Nanobody mutations against a carboxymuconolactone decarboxylase family protein

The target is a carboxymuconolactone decarboxylase family protein from Halobacteriales.

Target sequence: MARVPYLDGDDVPEEYGAVFERSRSGATHLFGALANDPPVLDAFVSFARVLWAECGLDEAERELVVLTVARQTHADYEWHQHVPLALDAGLSEADIRLVREGRYDDLDPRREALAGYAAAVSAATVDDALYRALAERVDDRTVVGVTMLAATYTGLARFLDALAIGPEESFVGWGLDRLGGDDDPADDPAPGDIPK

Starting nanobody, numbered sequentially along the chain: QVQLVESGGGMVQPGGSLRLSCAASGFNVWYSNVSWVRRAPGKGPEWVSSIRGDGGTTSYADSVEGRFTISRDNAKNTLYLQMNSLKPEDTALYYCARLLDDPWGERTYWGQGTQVTVSS

Predicted complex (target, then binder):
């Protein structure tokens, strides 16, 4: 049971309500817990949006880094949230399985460098060899972006654990030791202005 | 970069058939929530059909159910819309769309569309 209540847009001052509109992120336990400190929620979401868009990674690469951190921190919440996103983004089931097993050597060289570095950021074990393997494949902006992304998701894993924030009740079937799950919302609500 | 390219449109008589294709790159159609949307002359966008990435669940607007079939091909990373028993009111510019609800917001990616004209 979570150590703080999960709040929603009705529970926060109007100036902080926008993060709850028209997004599945706004319905998450993470946002609900953060909403107990609305200015912190607002600032964090603003930071995370910029980091996500500007870290220098493509969609699949961002999800690779996030899944690697989730594996390193045993963050089932983050793993459940991100396996479907990673598949959508073009990571193969094979590569996701390699991440689950910590077999970064078996990824292609660019992905190996990203995952190995992200795992080391999470464990505070980055060395010159891991840095060089990354830095010969990406620019300094992207080194900073990967480092911040991995560090931020490590911090989120700690936040979720410390407040006993569990997965949303509507999803079962994904875990660190397997891929996929049962059919989720076959009757999903329509996103924005495409599908109803 | 994410790209969606529709093809297969054209002119067809009422009762005819067409198959539309949407070639995708930069994401994996098999695991994505993807849709067909159409825009008839002088009208706003109208949702036609969707297939979900979580097992391939399909859905259809009432106006096309029973006549249209959405499908996909993993090997070609391509979405299809088989349109049968076409009617003049099916005349529209048809788009494929990817809805991504990423952890920090929603995005919709659109193709440029392919024209379908149903007339005598």

Every structure and effect described here comes from a computed prediction rather than a measurement.

Trial 1 puts arginine in place of Leu100 in the nanobody's CDR3, and predicted affinity increases. Leucine only grazes the target's Glu59, Leu85 and Asp88. Arginine lies against Glu59 and Leu85, forms salt bridges with Glu59, Glu63 and Asp88, and hydrogen bonds to the Leu85 backbone. A long, positive side chain appears well matched to this acidic patch, and the variant becomes the parent, the design on which further mutations are made.

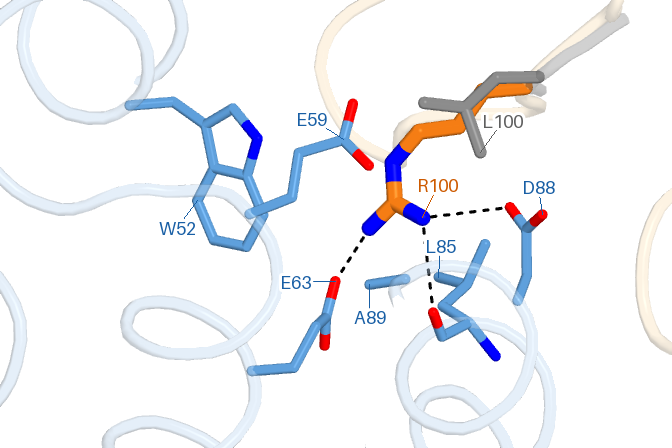
Arginine (orange) in place of Leu100 (gray), with target residues in blue, including Glu59, Glu63, Leu85 and Asp88. Here and below, any dashes link polar atoms that lie close in one sampled model; the discussion ignores those that don't recur across predictions.

In trial 2, leucine in place of Gly105 in CDR3 is predicted to impair binding severely. Glycine sits at the edge of the target's Arg49, and with leucine there is no reliable model of the complex. A branched hydrophobic group may fit poorly here, though that faint contact does not settle the cause.

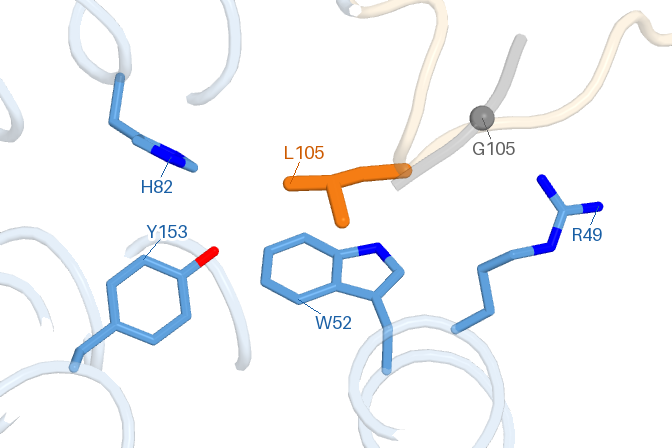
Leucine in place of Gly105, overlaid on the parent's pose near target Arg49 and Trp52.

Trial 3 tries valine in place of Tyr31 in CDR1, and predicted affinity decreases sharply. Tyrosine rests against the target's Leu87 and hydrogen bonds to Glu93, whereas the variant cannot be placed with confidence. Valine is shorter and has no hydroxyl, so it probably fills neither role.

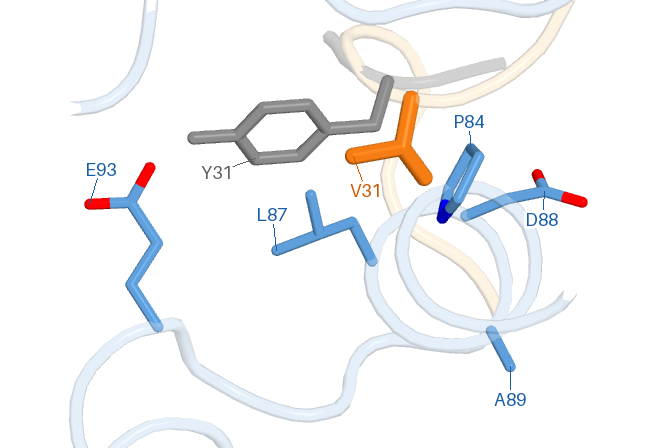
Valine in place of Tyr31, overlaid on the parent's pose near target Leu87 and Glu93.

Trial 4 combines isoleucine in place of Asn33 in CDR1, threonine in place of Arg52 in CDR2 and alanine in place of Leu99 in CDR3. The set is predicted to impair binding greatly, and no dependable pose emerges. None of the original residues touches the target consistently, so lost contacts do not explain the result.

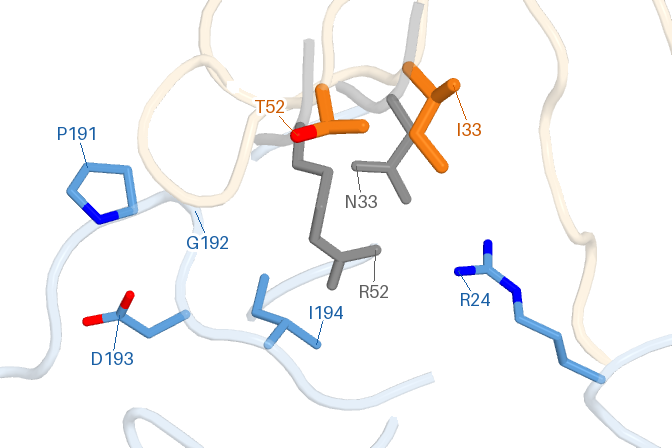
Threonine in place of Arg52 and isoleucine in place of Asn33, with target Arg24, Asp193 and Ile194.

With arginine in place of Phe27 in CDR1, trial 5 brings a large decrease in predicted affinity. Phenylalanine only brushes the target's Asp88 and Ala89, yet the variant has no convincing pose. An aromatic residue here often supports the CDR1 fold, which may matter more than offering a positive charge to Asp88.

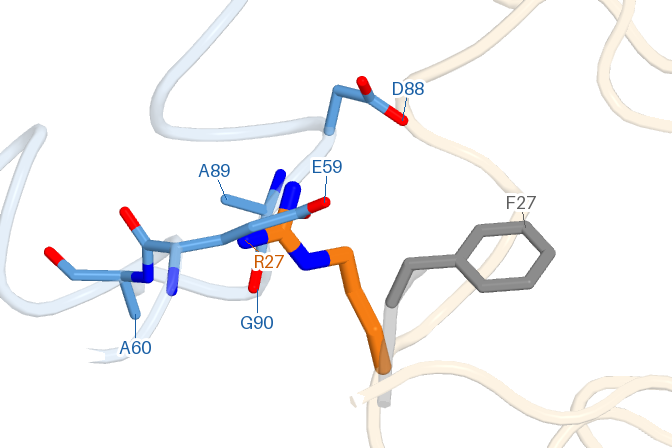
Arginine in place of Phe27, overlaid on the parent's pose near target Asp88 and Ala89.

Trial 6 introduces glycine in place of Ser32 and aspartate in place of Asn33 in CDR1, plus serine in place of Asp101 in CDR3. Together they are predicted to improve binding. The contacts do not show why: position 32 gives up a hydrogen bond to the target's Asp88, position 101 loses a salt bridge to its Arg24, and all three new residues make only glancing contact. Those two bonds seem dispensable in this combination. No single mutation can take the credit, and all three pass into the parent.

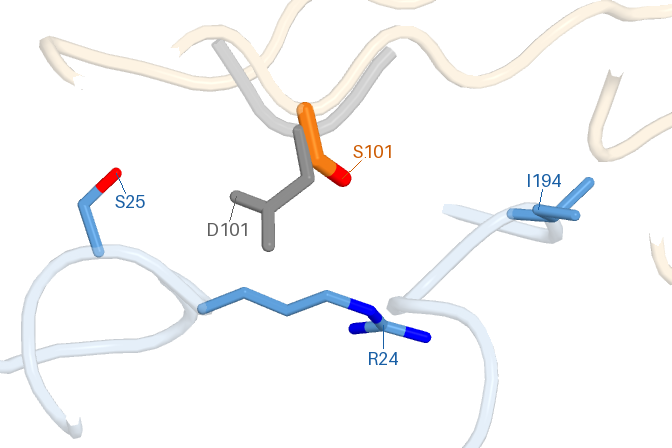
Serine in place of Asp101, with target Arg24, Ser25 and Ile194.

Trial 7 uses glutamate in place of Tyr31, threonine in place of Asp54 and phenylalanine in place of Pro103, one in each CDR. Predicted affinity decreases steeply, and the pose becomes uncertain. In the parent, Tyr31 meets the target's Leu87, Asp88 and Glu93, Asp54 skims its Trp174, and Pro103 nestles against its Trp52, His82 and Leu85. Glutamate could be repelled by the two acids, or phenylalanine could crowd the proline's site, but the effects cannot be separated.

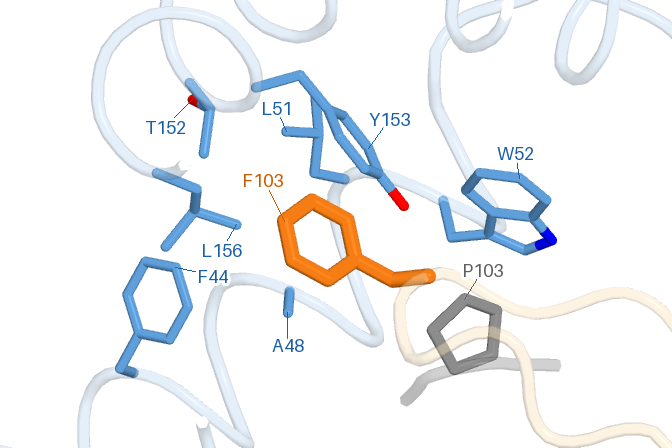
Phenylalanine in place of Pro103, with target Phe44, Trp52 and Tyr153.

Trial 8 places three mutations side by side in CDR3: aspartate in place of Leu99, glycine in place of Arg100 and lysine in place of Ser101. They are predicted to impair binding badly, leaving no trustworthy complex. Leu99 and Ser101 hardly engage the target, while Arg100 pairs with its Glu63 and Asp88. Losing the arginine is a likely contributor, although the new charges beside it may also hurt.

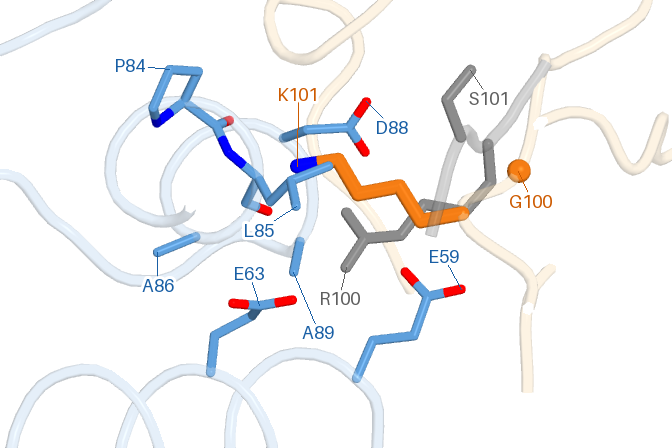
Glycine in place of Arg100 and lysine in place of Ser101, overlaid on the parent's pose near target Glu59, Glu63 and Asp88.

In trial 9, lysine in place of Gly32, phenylalanine in place of Asp54 and aspartate in place of Arg100 decrease predicted affinity by a wide margin. The parent's Gly32 and Asp54 make only marginal contact, and the variant finds no settled pose. Reversing the charge at position 100 would point an acid at the target's Glu59, Glu63 and Asp88, a plausible penalty, though the two bulkier residues may share the blame.

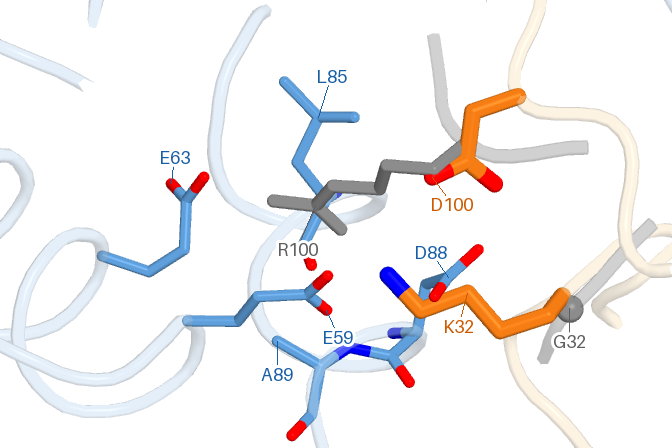
Aspartate in place of Arg100 and lysine in place of Gly32, overlaid on the parent's pose near target Glu59, Glu63 and Asp88.

Trial 10 has phenylalanine in place of Tyr31 and isoleucine in place of Ser35 in CDR1, with lysine in place of Tyr109 in CDR3. The combination is predicted to impair binding strongly, and its pose is unresolved. Phenylalanine keeps the ring but lacks the hydroxyl for bonding to the target's Glu93. The other mutations replace residues that touch its Ile194 and hydrogen bond to its Glu59, so any of the three could be responsible.

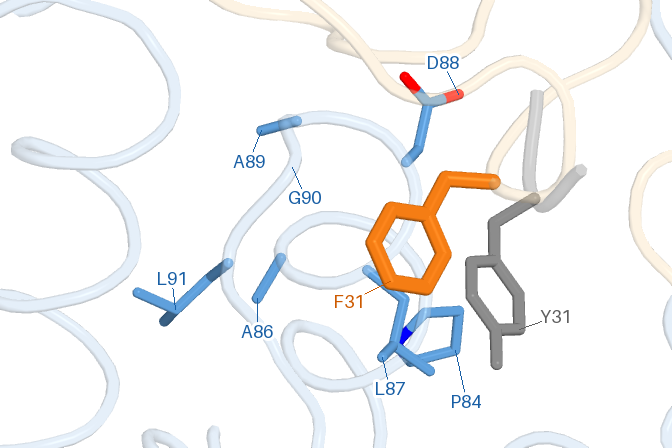
Phenylalanine in place of Tyr31, overlaid on the parent's pose near target Leu87 and Asp88.

Trial 11 takes asparagine in place of Asp33 in CDR1, with glutamate in place of both Pro103 and Gly105 in CDR3. Predicted affinity increases, and the pose shifts. Position 103 trades proline's packing and a backbone hydrogen bond to the target's Ser25 for hydrogen bonds to its His82 and Tyr153. Glu105 leans on the target's Trp52, where glycine offered little, while Asn33 makes no lasting contact. The new interactions may outweigh the repulsion expected between Glu103 and the target's nearby Glu78, but no mutation is tested alone. All three are carried forward.

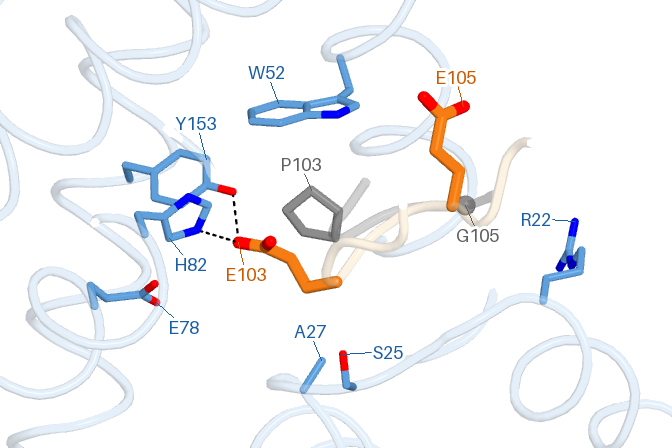
Glutamate in place of Pro103 and of Gly105, with target Trp52, Glu78, His82 and Tyr153.

Isoleucine in place of Arg52 in CDR2, in trial 12, is predicted to impair binding drastically. In this parent, arginine lies against Asp184 in the target's acidic tail, and the variant yields no credible pose. That stretch probably suits a flexible, positive side chain better than a branched hydrophobic one.

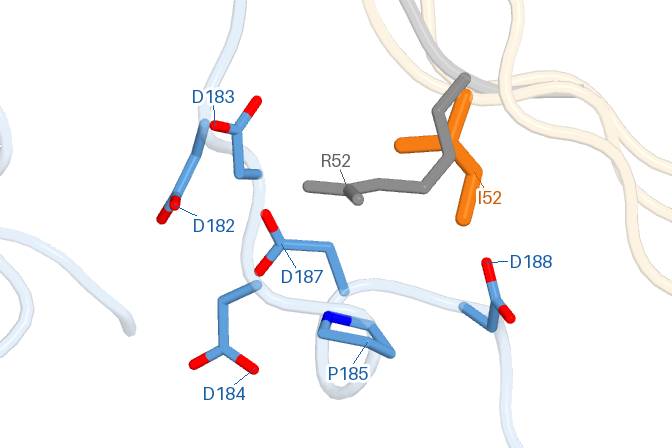
Isoleucine in place of Arg52, overlaid on the parent's pose near target Asp184, Asp187 and Asp188.

Trial 13 joins asparagine in place of Phe27 in CDR1 with lysine in place of Arg52 and tyrosine in place of Gly53 in CDR2. Predicted affinity decreases greatly, with no clear placement on the target. Lysine preserves the positive charge near the target's Asp184, but that is not enough in this set. The parent's Phe27 and Gly53 make little or no contact, so altered loop shape is another possible cause.

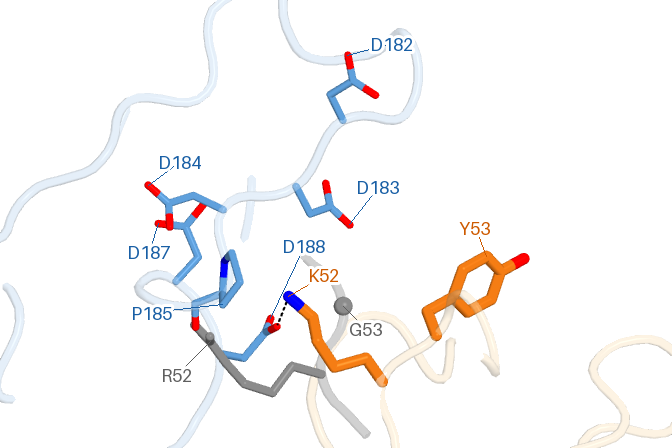
Lysine in place of Arg52 and tyrosine in place of Gly53, with target Asp183, Asp184 and Asp187.

In trial 14, threonine in place of Asp102 in CDR3 leaves predicted affinity essentially unchanged. Threonine keeps the contact with the target's Leu85 and removes a negative charge near its Glu63, but loses the packing and hydrogen bond with its Trp52. As the pose adjusts, the nanobody's Glu105 bonds to Trp52 instead. Gains and losses may cancel, and the parent keeps aspartate.

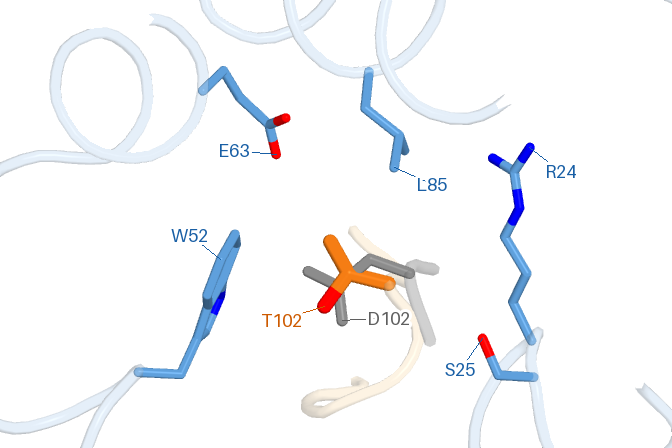
Threonine in place of Asp102, with target Trp52, Glu63 and Leu85.

Trial 15 puts alanine in place of Arg100, which is predicted to impair binding severely. Alanine makes no consistent contact, so this position's salt bridges to the target's Glu59, Glu63 and Asp88 disappear along with its hold on Leu85. The pose moves and the nanobody's Glu105 gains a salt bridge to the target's Arg49, apparently too little to compensate. The arginine stays.

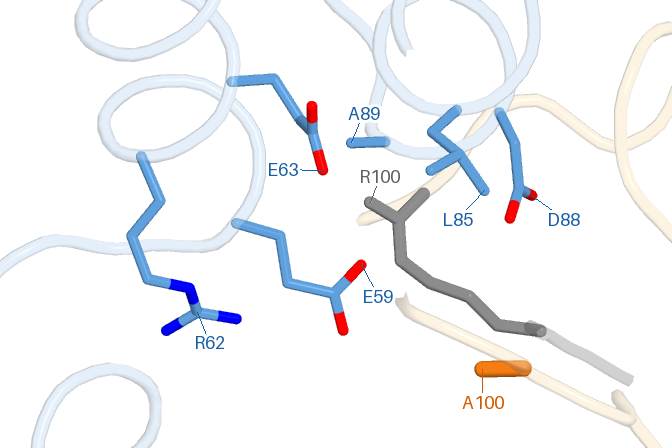
Alanine in place of Arg100, with target Glu59, Glu63, Leu85 and Asp88.

The best design overall comes from trial 11, with far higher predicted affinity than the start. It carries Gly32, Arg100, Ser101, Glu103 and Glu105, and position 33 is back to asparagine.

Final sequence: QVQLVESGGGMVQPGGSLRLSCAASGFNVWYGNVSWVRRAPGKGPEWVSSIRGDGGTTSYADSVEGRFTISRDNAKNTLYLQMNSLKPEDTALYYCARLRSDEWEERTYWGQGTQVTVSS

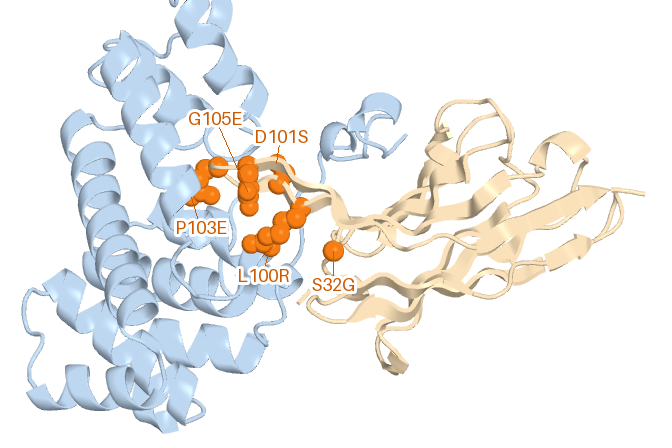
The final complex, with the target pale blue, the nanobody pale orange and side chains that differ from the start as orange spheres.

Against this target, the predictions most clearly favor a long, positive side chain at nanobody position 100, where arginine outperforms both leucine and alanine. It engages the target's Glu59, Glu63 and Asp88, a patch that the nanobody's Arg98 and Tyr109 also reach. They also favor tyrosine at 31, spanning the target's Leu87 and Glu93, and arginine at 52 beside the acidic tail.

At the CDR3 tip, Trp104 is never varied, but its large ring is modelled among the target's Phe31, Phe44, Trp52 and Tyr153. Flanking glutamates at 103 and 105 are favored as part of a group, as are small residues at 32 and 101, while 102 accepts aspartate or threonine. The predictions argue against shortening Arg100 or Tyr31, replacing Phe27 with arginine, and putting branched hydrophobic residues at 52 or 105.